Q: How does a small helical protein grip a surface of beta strands, where aromatic and aliphatic side chains lie among polar groups that are costly to take out of water? That is the problem posed by this site on the ChsH2 C-terminal OB-fold domain-containing protein from Steroidobacter denitrificans. The binder is a 71-residue minibinder.

Target sequence: MKRRHIAPDLFEETSAGPRLVGGRNKTDGRVVFPLPGGSERELYERMLLGSKGTLWGWTVQRFRPGSPPYAGAGKDDFRPFVVGFLSIPDEVIVEGYIEAEPDTLRVGQPMELTTRVFSTNADGTEVTIYAFRPTI

Starting binder: QEMTFKELTEELFYLFIYMLSYSISSFSDKELEEMRKLMEETTEAAEKEDIKALKKVLEKAKEMFKRFIKR

Co-folded model of the target and the binder:
Amino acid sequence: MKRRHIAPDLFEETSAGPRLVGGRNKTDGRVVFPLPGGSERELYERMLLGSKGTLWGWTVQRFRPGSPPYAGAGKDDFRPFVVGFLSIPDEVIVEGYIEAEPDTLRVGQPMELTTRVFSTNADGTEVTIYAFRPTI
Amino acid sequence: QEMTFKELTEELFYLFIYMLSYSISSFSDKELEEMRKLMEETTEAAEKEDIKALKKVLEKAKEMFKRFIKR
Repeated sequence: MKRRHIAPDLFEETSAGPRLVGGRNKTDGRVVFPLPGGSERELYERMLLGSKGTLWGWTVQRFRPGSPPYAGAGKDDFRPFVVGFLSIPDEVIVEGYIEAEPDTLRVGQPMELTTRVFSTNADGTEVTIYAFRPTI
Repeated sequence: QEMTFKELTEELFYLFIYMLSYSISSFSDKELEEMRKLMEETTEAAEKEDIKALKKVLEKAKEMFKRFIKR
């Protein structure tokens, strides 16, 4: 079984678990995520970000996106999801999916990086994405 | 003419995502705290289905977005 990330060089597996791939600005030391590509790439040194942080804020998508609304897609298979923003100490605030129910969340809540299967291709290759979950 | 609960919450969701995904490193600490408070107000208003509160938060978020696109 093969695995592939949803986007190249967004996160990488290490012996201690997954890590996000960010950049440190060579001039002022500011940390960003994701690591920029193209002409801006040269401005940054590639770095692995911390895998734990605190919940800075979040927003909830409560309704199935409007397109295509008339294709017979009812609400029965749509579940509200949370996009949150994690403050990684001394680094950066990172956007990602939050694996928790919205009504259980609190600002400042400890969170950790995780991965999950987003989809499986026809050849059996699993596509993974990163997410965040409350630290147990 | 009047925005529904669904329309208000969806517009706020995408507005926050757009501003934070593309510009979080460009916001000052004060601007980030303003954004965080707006998201908190949105959550509270949405839990109460408070259309008036959601409209007020949306107007504030749009004004913040205007400041963002001017830089």

A: The binder's first helix lies across the target's Thr59, Gln61, Phe63, Val83, Phe85 and Glu95. A loop passes the target's Ile93, and the second helix covers its Trp56. Every structure and every conclusion about binding here is a computational prediction, not a measurement.

Q: Each step mutates the binder and is compared with the baseline, the best design so far. What does L32T do in the second helix?

A: It ranks lower. Thr32 still rests against the target's Trp56, as Leu32 does, and the binder's Met39 gains contact with the target's Trp58. Threonine is shorter, more polar and less suited to a helix, so it probably makes a poorer cover for the indole ring. Leu32 stays.

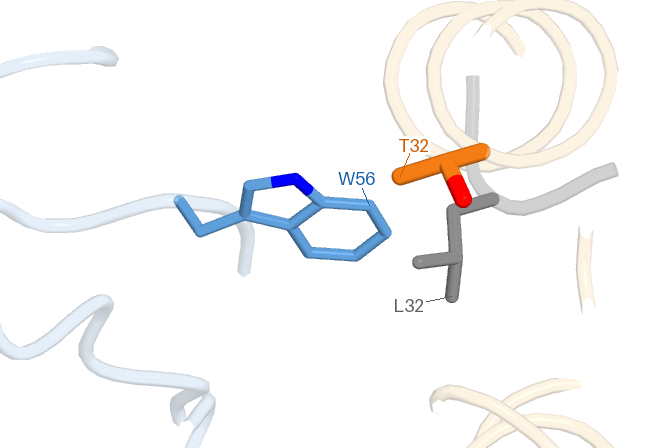
L32T beside the target's Trp56, with the old side chain in gray, the new one in orange and target residues in blue. Each close-up shows one of several predicted models, with close polar atoms joined by dashes; the text follows the consensus of the predictions, so the two can differ.

Q: What about R36Q, one turn along that helix?

A: The ranking is essentially unchanged. Arg36 lies against the target's Trp56. Gln36 keeps that contact, hydrogen-bonds to the Trp56 backbone and reaches the target's Val107. Meanwhile the binder's Met39 trades Trp56 for Trp58 and Thr59. The gains and the loss may cancel, and the baseline keeps arginine.

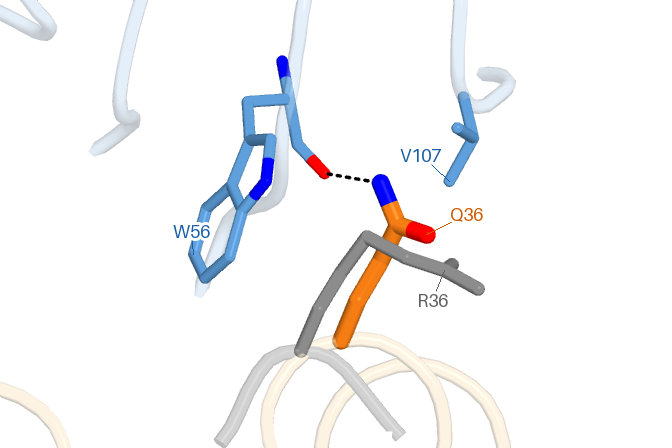
R36Q with the target's Trp56 and Val107.

Q: And M39W, also in the second helix?

A: It underperforms in silico. Met39 sits against the target's Trp56, Gly57 and Phe85. Trp39 touches Trp56, Trp58, Thr59 and Phe85 and bonds to the Trp58 backbone, but the whole binder shifts. In its first helix, Phe13 loses the target's Val60 and Gln61, and Tyr14 loses its hydrogen bond to Gln61. The rigid ring seems to gain local contacts at the other helix's expense, so it is not kept.

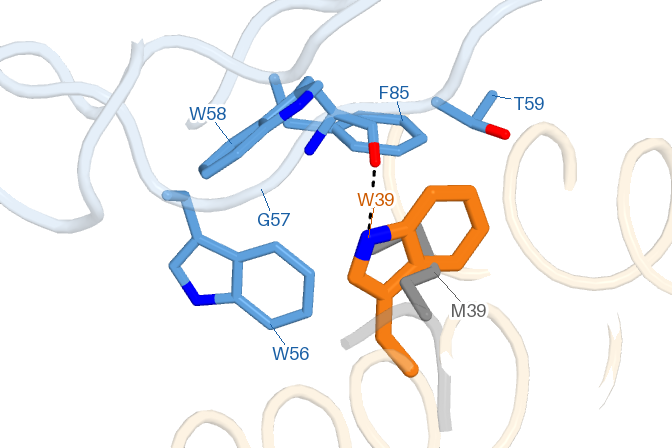
M39W among the target's Trp56, Gly57, Trp58, Thr59 and Phe85.

Q: How does I17K fare in the first helix?

A: The modelled interface deteriorates. Ile17 nestles among the target's Thr59, Val83, Phe85 and Glu95. Lys17 forms a salt bridge with Glu95 but gives up the rest. The charge pair apparently cannot repay the lost nonpolar packing, and isoleucine remains.

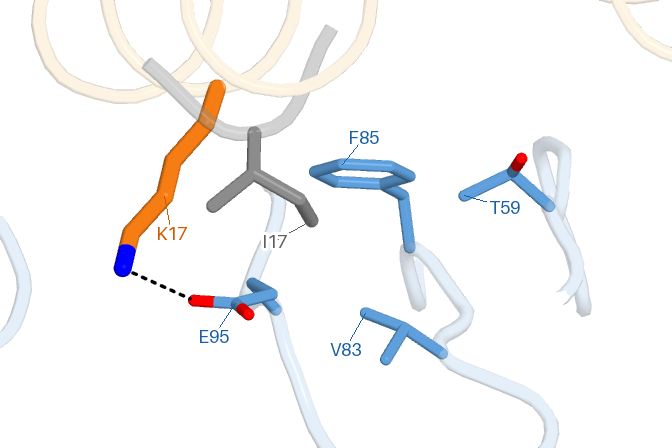
I17K with the target's Thr59, Val83, Phe85 and Glu95.

Q: What happens with F5R, near the start of that helix?

A: By the model, this variant is far less likely to bind. Phe5 lies against Phe63, in a loop of the target, whereas with Arg5 the binder cannot be placed reliably at all. There are no new contacts to interpret, but the aromatic pairing plausibly anchors this end of the helix. Phe5 is retained.

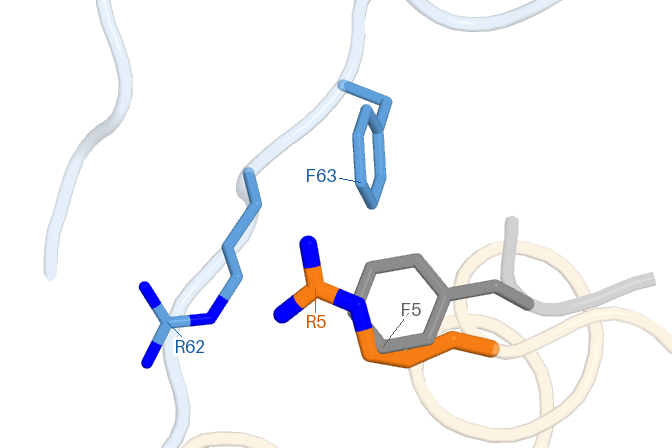
F5R near the target's Arg62 and Phe63.

Q: What does R36G do?

A: It ranks far lower and is discarded. The contact between Arg36 and the target's Trp56 gives way to an uncertain binding arrangement. Since glutamine is tolerated here, losing the positive charge is an unlikely cause. More probably, glycine uncovers the tryptophan and loosens the helix.

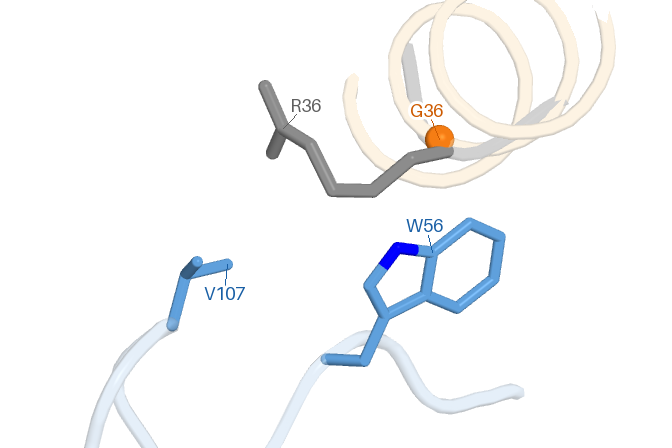
R36G laid onto the baseline's pose, with the target's Trp56 and Val107.

Q: And M39F?

A: It underperforms by a wide margin in silico. Where Met39 fits against the target's Trp56, Gly57 and Phe85, Phe39 leaves the model without a dependable complex. Both aromatic replacements do worse, which suggests a need for methionine's flexibility. Bulk alone is no explanation, since the larger tryptophan does less harm. The baseline stands.

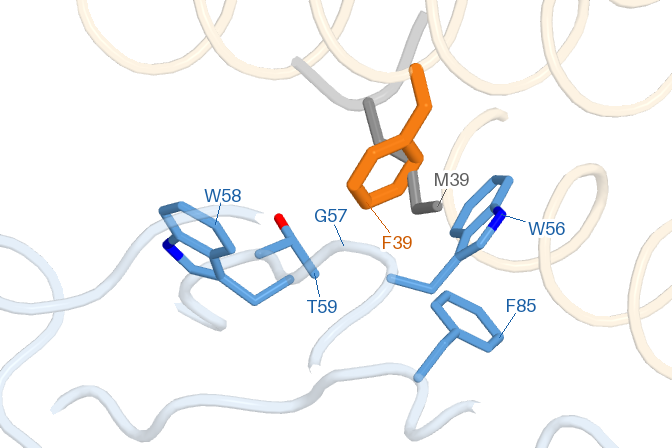
M39F with the target's Trp56, Gly57, Trp58, Thr59 and Phe85.

Q: How does I17M compare?

A: It ranks below the baseline. Met17 keeps the target's Thr59, Val83 and Glu95 but misses Phe85, which Ile17 reaches. Lysine and methionine are both long and unbranched, so isoleucine's compact, branched shape may simply fill this spot better. It stays in place.

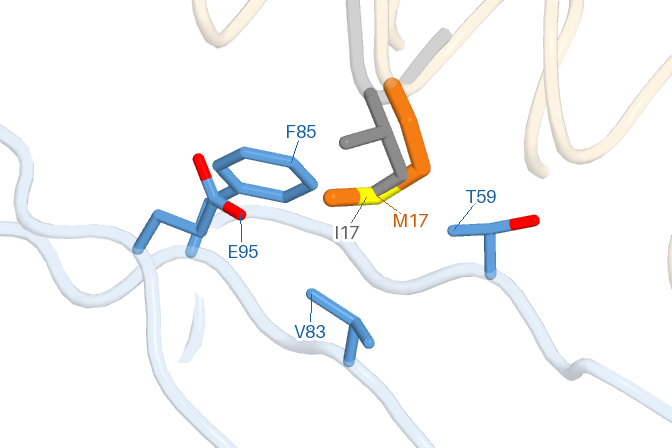
I17M among the target's Thr59, Val83, Phe85 and Glu95.

Q: What about F13M, a turn earlier?

A: The model makes it less likely to bind. Phe13 spans the target's Thr59, Val60, Gln61, Phe81 and Val83, while Met13 holds only Thr59 and Gln61. Its binder neighbours suffer too: Tyr14 loses the hydrogen bond to Gln61, and Ile17 loses Phe85. The broad ring appears to seat this whole stretch of helix, and the baseline keeps it.

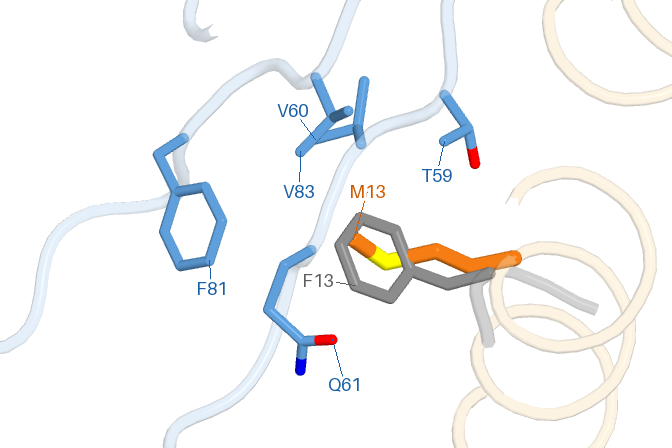
F13M with the target's Thr59, Val60, Gln61, Phe81 and Val83.

Q: What comes of F16S, in the same helix?

A: The modelled interface deteriorates, so Phe16 stays. It only grazes the target's Thr59, and Ser16 makes no consistent contact with the target. So small a change in contacts hardly explains the result. The ring might shield neighbouring side chains or support the binder's own fold.

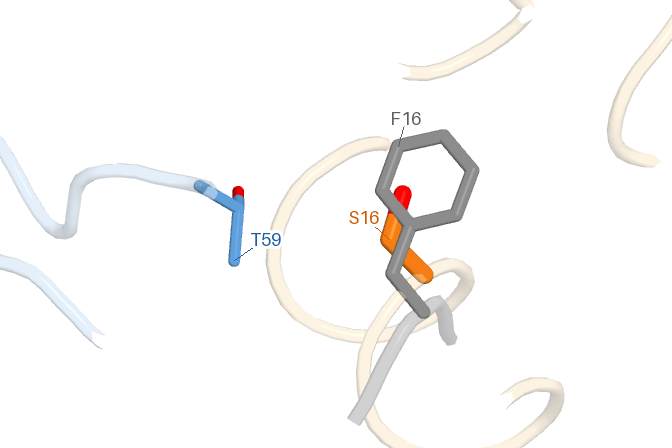
F16S near the target's Thr59.

Q: And S25T, in the loop between the helices?

A: It ranks about level with the baseline. Ser25 just brushes the target's Arg30, and Thr25 brushes Arg30 and Val32. The added methyl group seems to find nothing substantial to hold, and the mutation is not adopted.

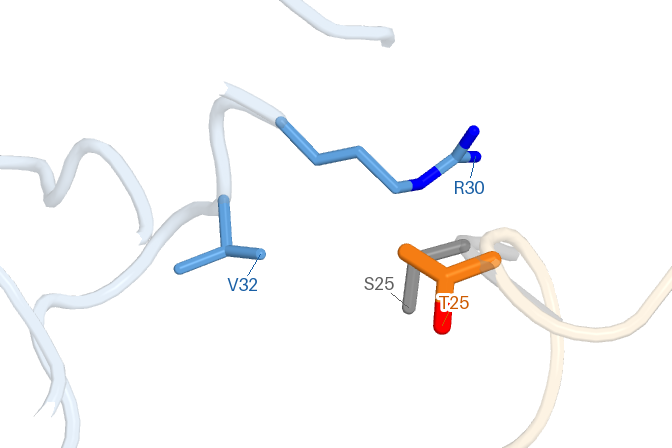
S25T near the target's Arg30 and Val32.

Q: What does M39G do?

A: It ranks far lower. Glycine removes the side chain that meets the target's Trp56, Gly57 and Phe85, and no trustworthy placement emerges. An empty space and a floppier helix are both plausible causes. Taken with the aromatic variants, this suggests the position needs filling with something pliable. Met39 remains.

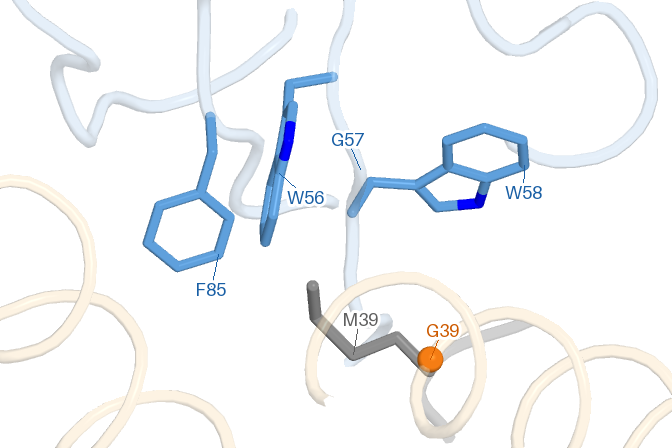
M39G laid onto the baseline's pose, with the target's Trp56, Gly57, Trp58 and Phe85.

Q: How does S25N fare?

A: It outperforms the baseline in silico. Where Ser25 only skims the target's Arg30, Asn25 lies against the target's Ile93 and hydrogen-bonds to its backbone. Next door, the binder's Ile24 gains Trp56 and Phe85, while its Met39 exchanges Gly57 for Trp58. The amide probably reaches a backbone partner that the shorter hydroxyl side chains of serine and threonine cannot, settling the loop onto the target. This variant becomes the baseline.

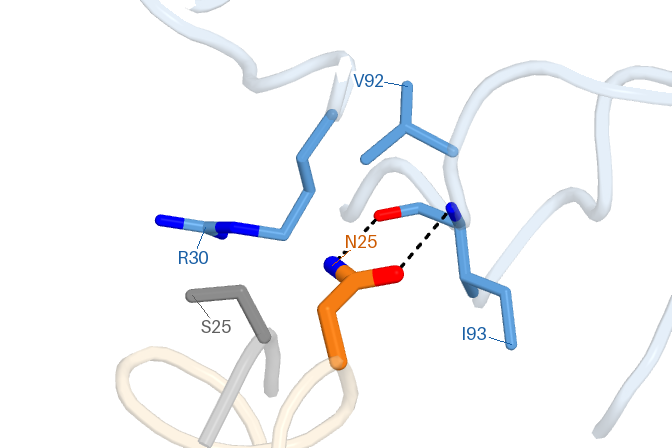
S25N with the target's Arg30, Val92 and Ile93.

Q: What does R36Q do with Asn25 in place?

A: This time the modelled interface improves. Arg36 now touches the target's Trp56 and Val107. Gln36 keeps both and adds the hydrogen bond to the Trp56 backbone, while the binder's Met39 swaps Phe85 for Thr59. The same bond forms in the starting background without benefit, so its value may depend on how the loop seats the binder, though the contacts do not settle this. Gln36 joins Asn25 in the baseline.

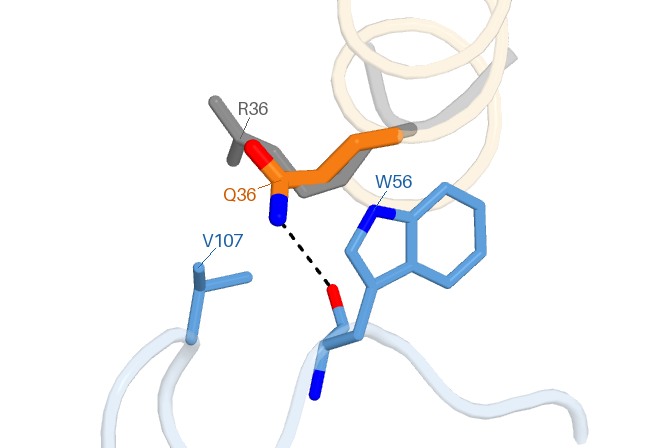
R36Q in the Asn25 background, with the target's Trp56 and Val107.

Q: What about K6E, in the first helix?

A: By the model, it is about as likely to bind. Glu6 leans on the target's Phe63 just as Lys6 does, although the binder's Glu10 loses touch with that ring. Reversing the charge matters little, presumably because the contact uses the carbon stretch that both side chains share. Lys6 is kept.

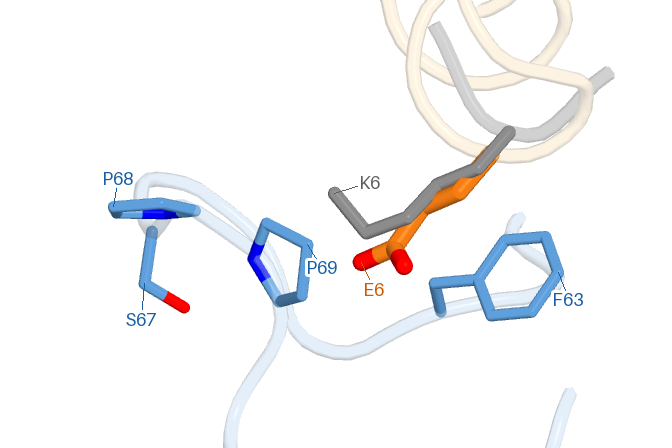
K6E with the target's Phe63, Ser67, Pro68 and Pro69.

Q: And T43N, in the second helix?

A: It ranks higher and is carried forward. Thr43 rests on the target's Trp58, and Asn43 preserves that contact while adding a hydrogen bond to the Trp58 backbone. The binder's Met39 regains Phe85, and its Glu47 comes against the target's Asp103. That meeting of like charges is an unlikely source of the gain, which more plausibly comes from the amide's bond to the strand.

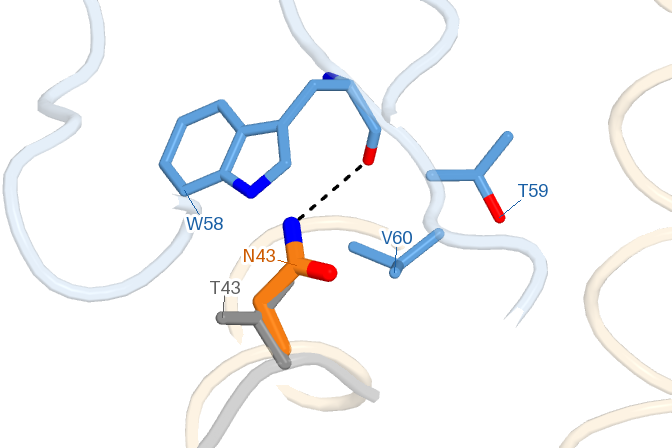
T43N with the target's Trp58, Thr59 and Val60.

Q: Which design comes out best overall?

A: The one carrying S25N+R36Q+T43N. It ranks far above the starting design, and its interface is predicted with confidence.

Final binder: QEMTFKELTEELFYLFIYMLSYSINSFSDKELEEMQKLMEETNEAAEKEDIKALKKVLEKAKEMFKRFIKR

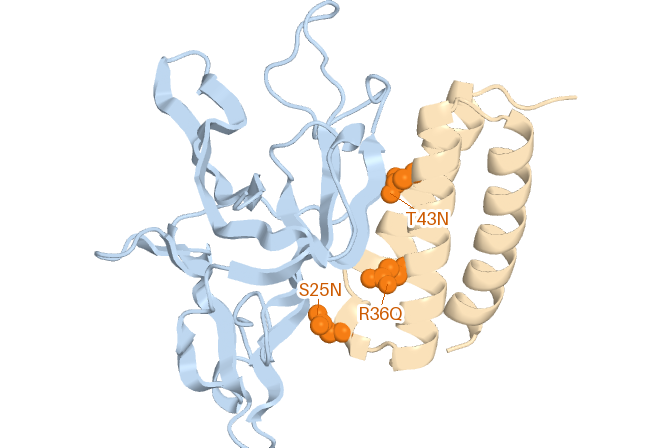
The whole final complex, with the target in pale blue, the binder in pale orange and the side chains that differ from the start as orange spheres.

Q: So what does this target want from a binder?

A: The predictions favor a nonpolar centre secured by neutral amides. On the binder's first helix, that means aromatic rings at position 5, against the target's Phe63, and at 13, across its Thr59, Val60, Gln61, Phe81 and Val83. They also favor compact isoleucine at 17 and, for less clear reasons, phenylalanine at 16. The binder's Tyr14 and Ser21 hydrogen-bond to the target's Gln61 and Glu95, though neither is tested by mutation.

Around the target's Trp56 and Phe85, the modelled interface relies on the binder's Leu20, Ile24, Leu32, Met35 and flexible Met39. Each retained mutation places an amide against the target's backbone: Asn25 at Ile93, Gln36 at Trp56 and Asn43 at Trp58. The benefit of Gln36 appears only once Asn25 is present.

Position 6 accepts either charge in the model. The predictions argue against a positive charge at 5 or 17, glycine at 36 or 39, rigid rings at 39, and smaller side chains at 13, 16 or 32. They favor new polar bonds where the surrounding nonpolar packing is preserved.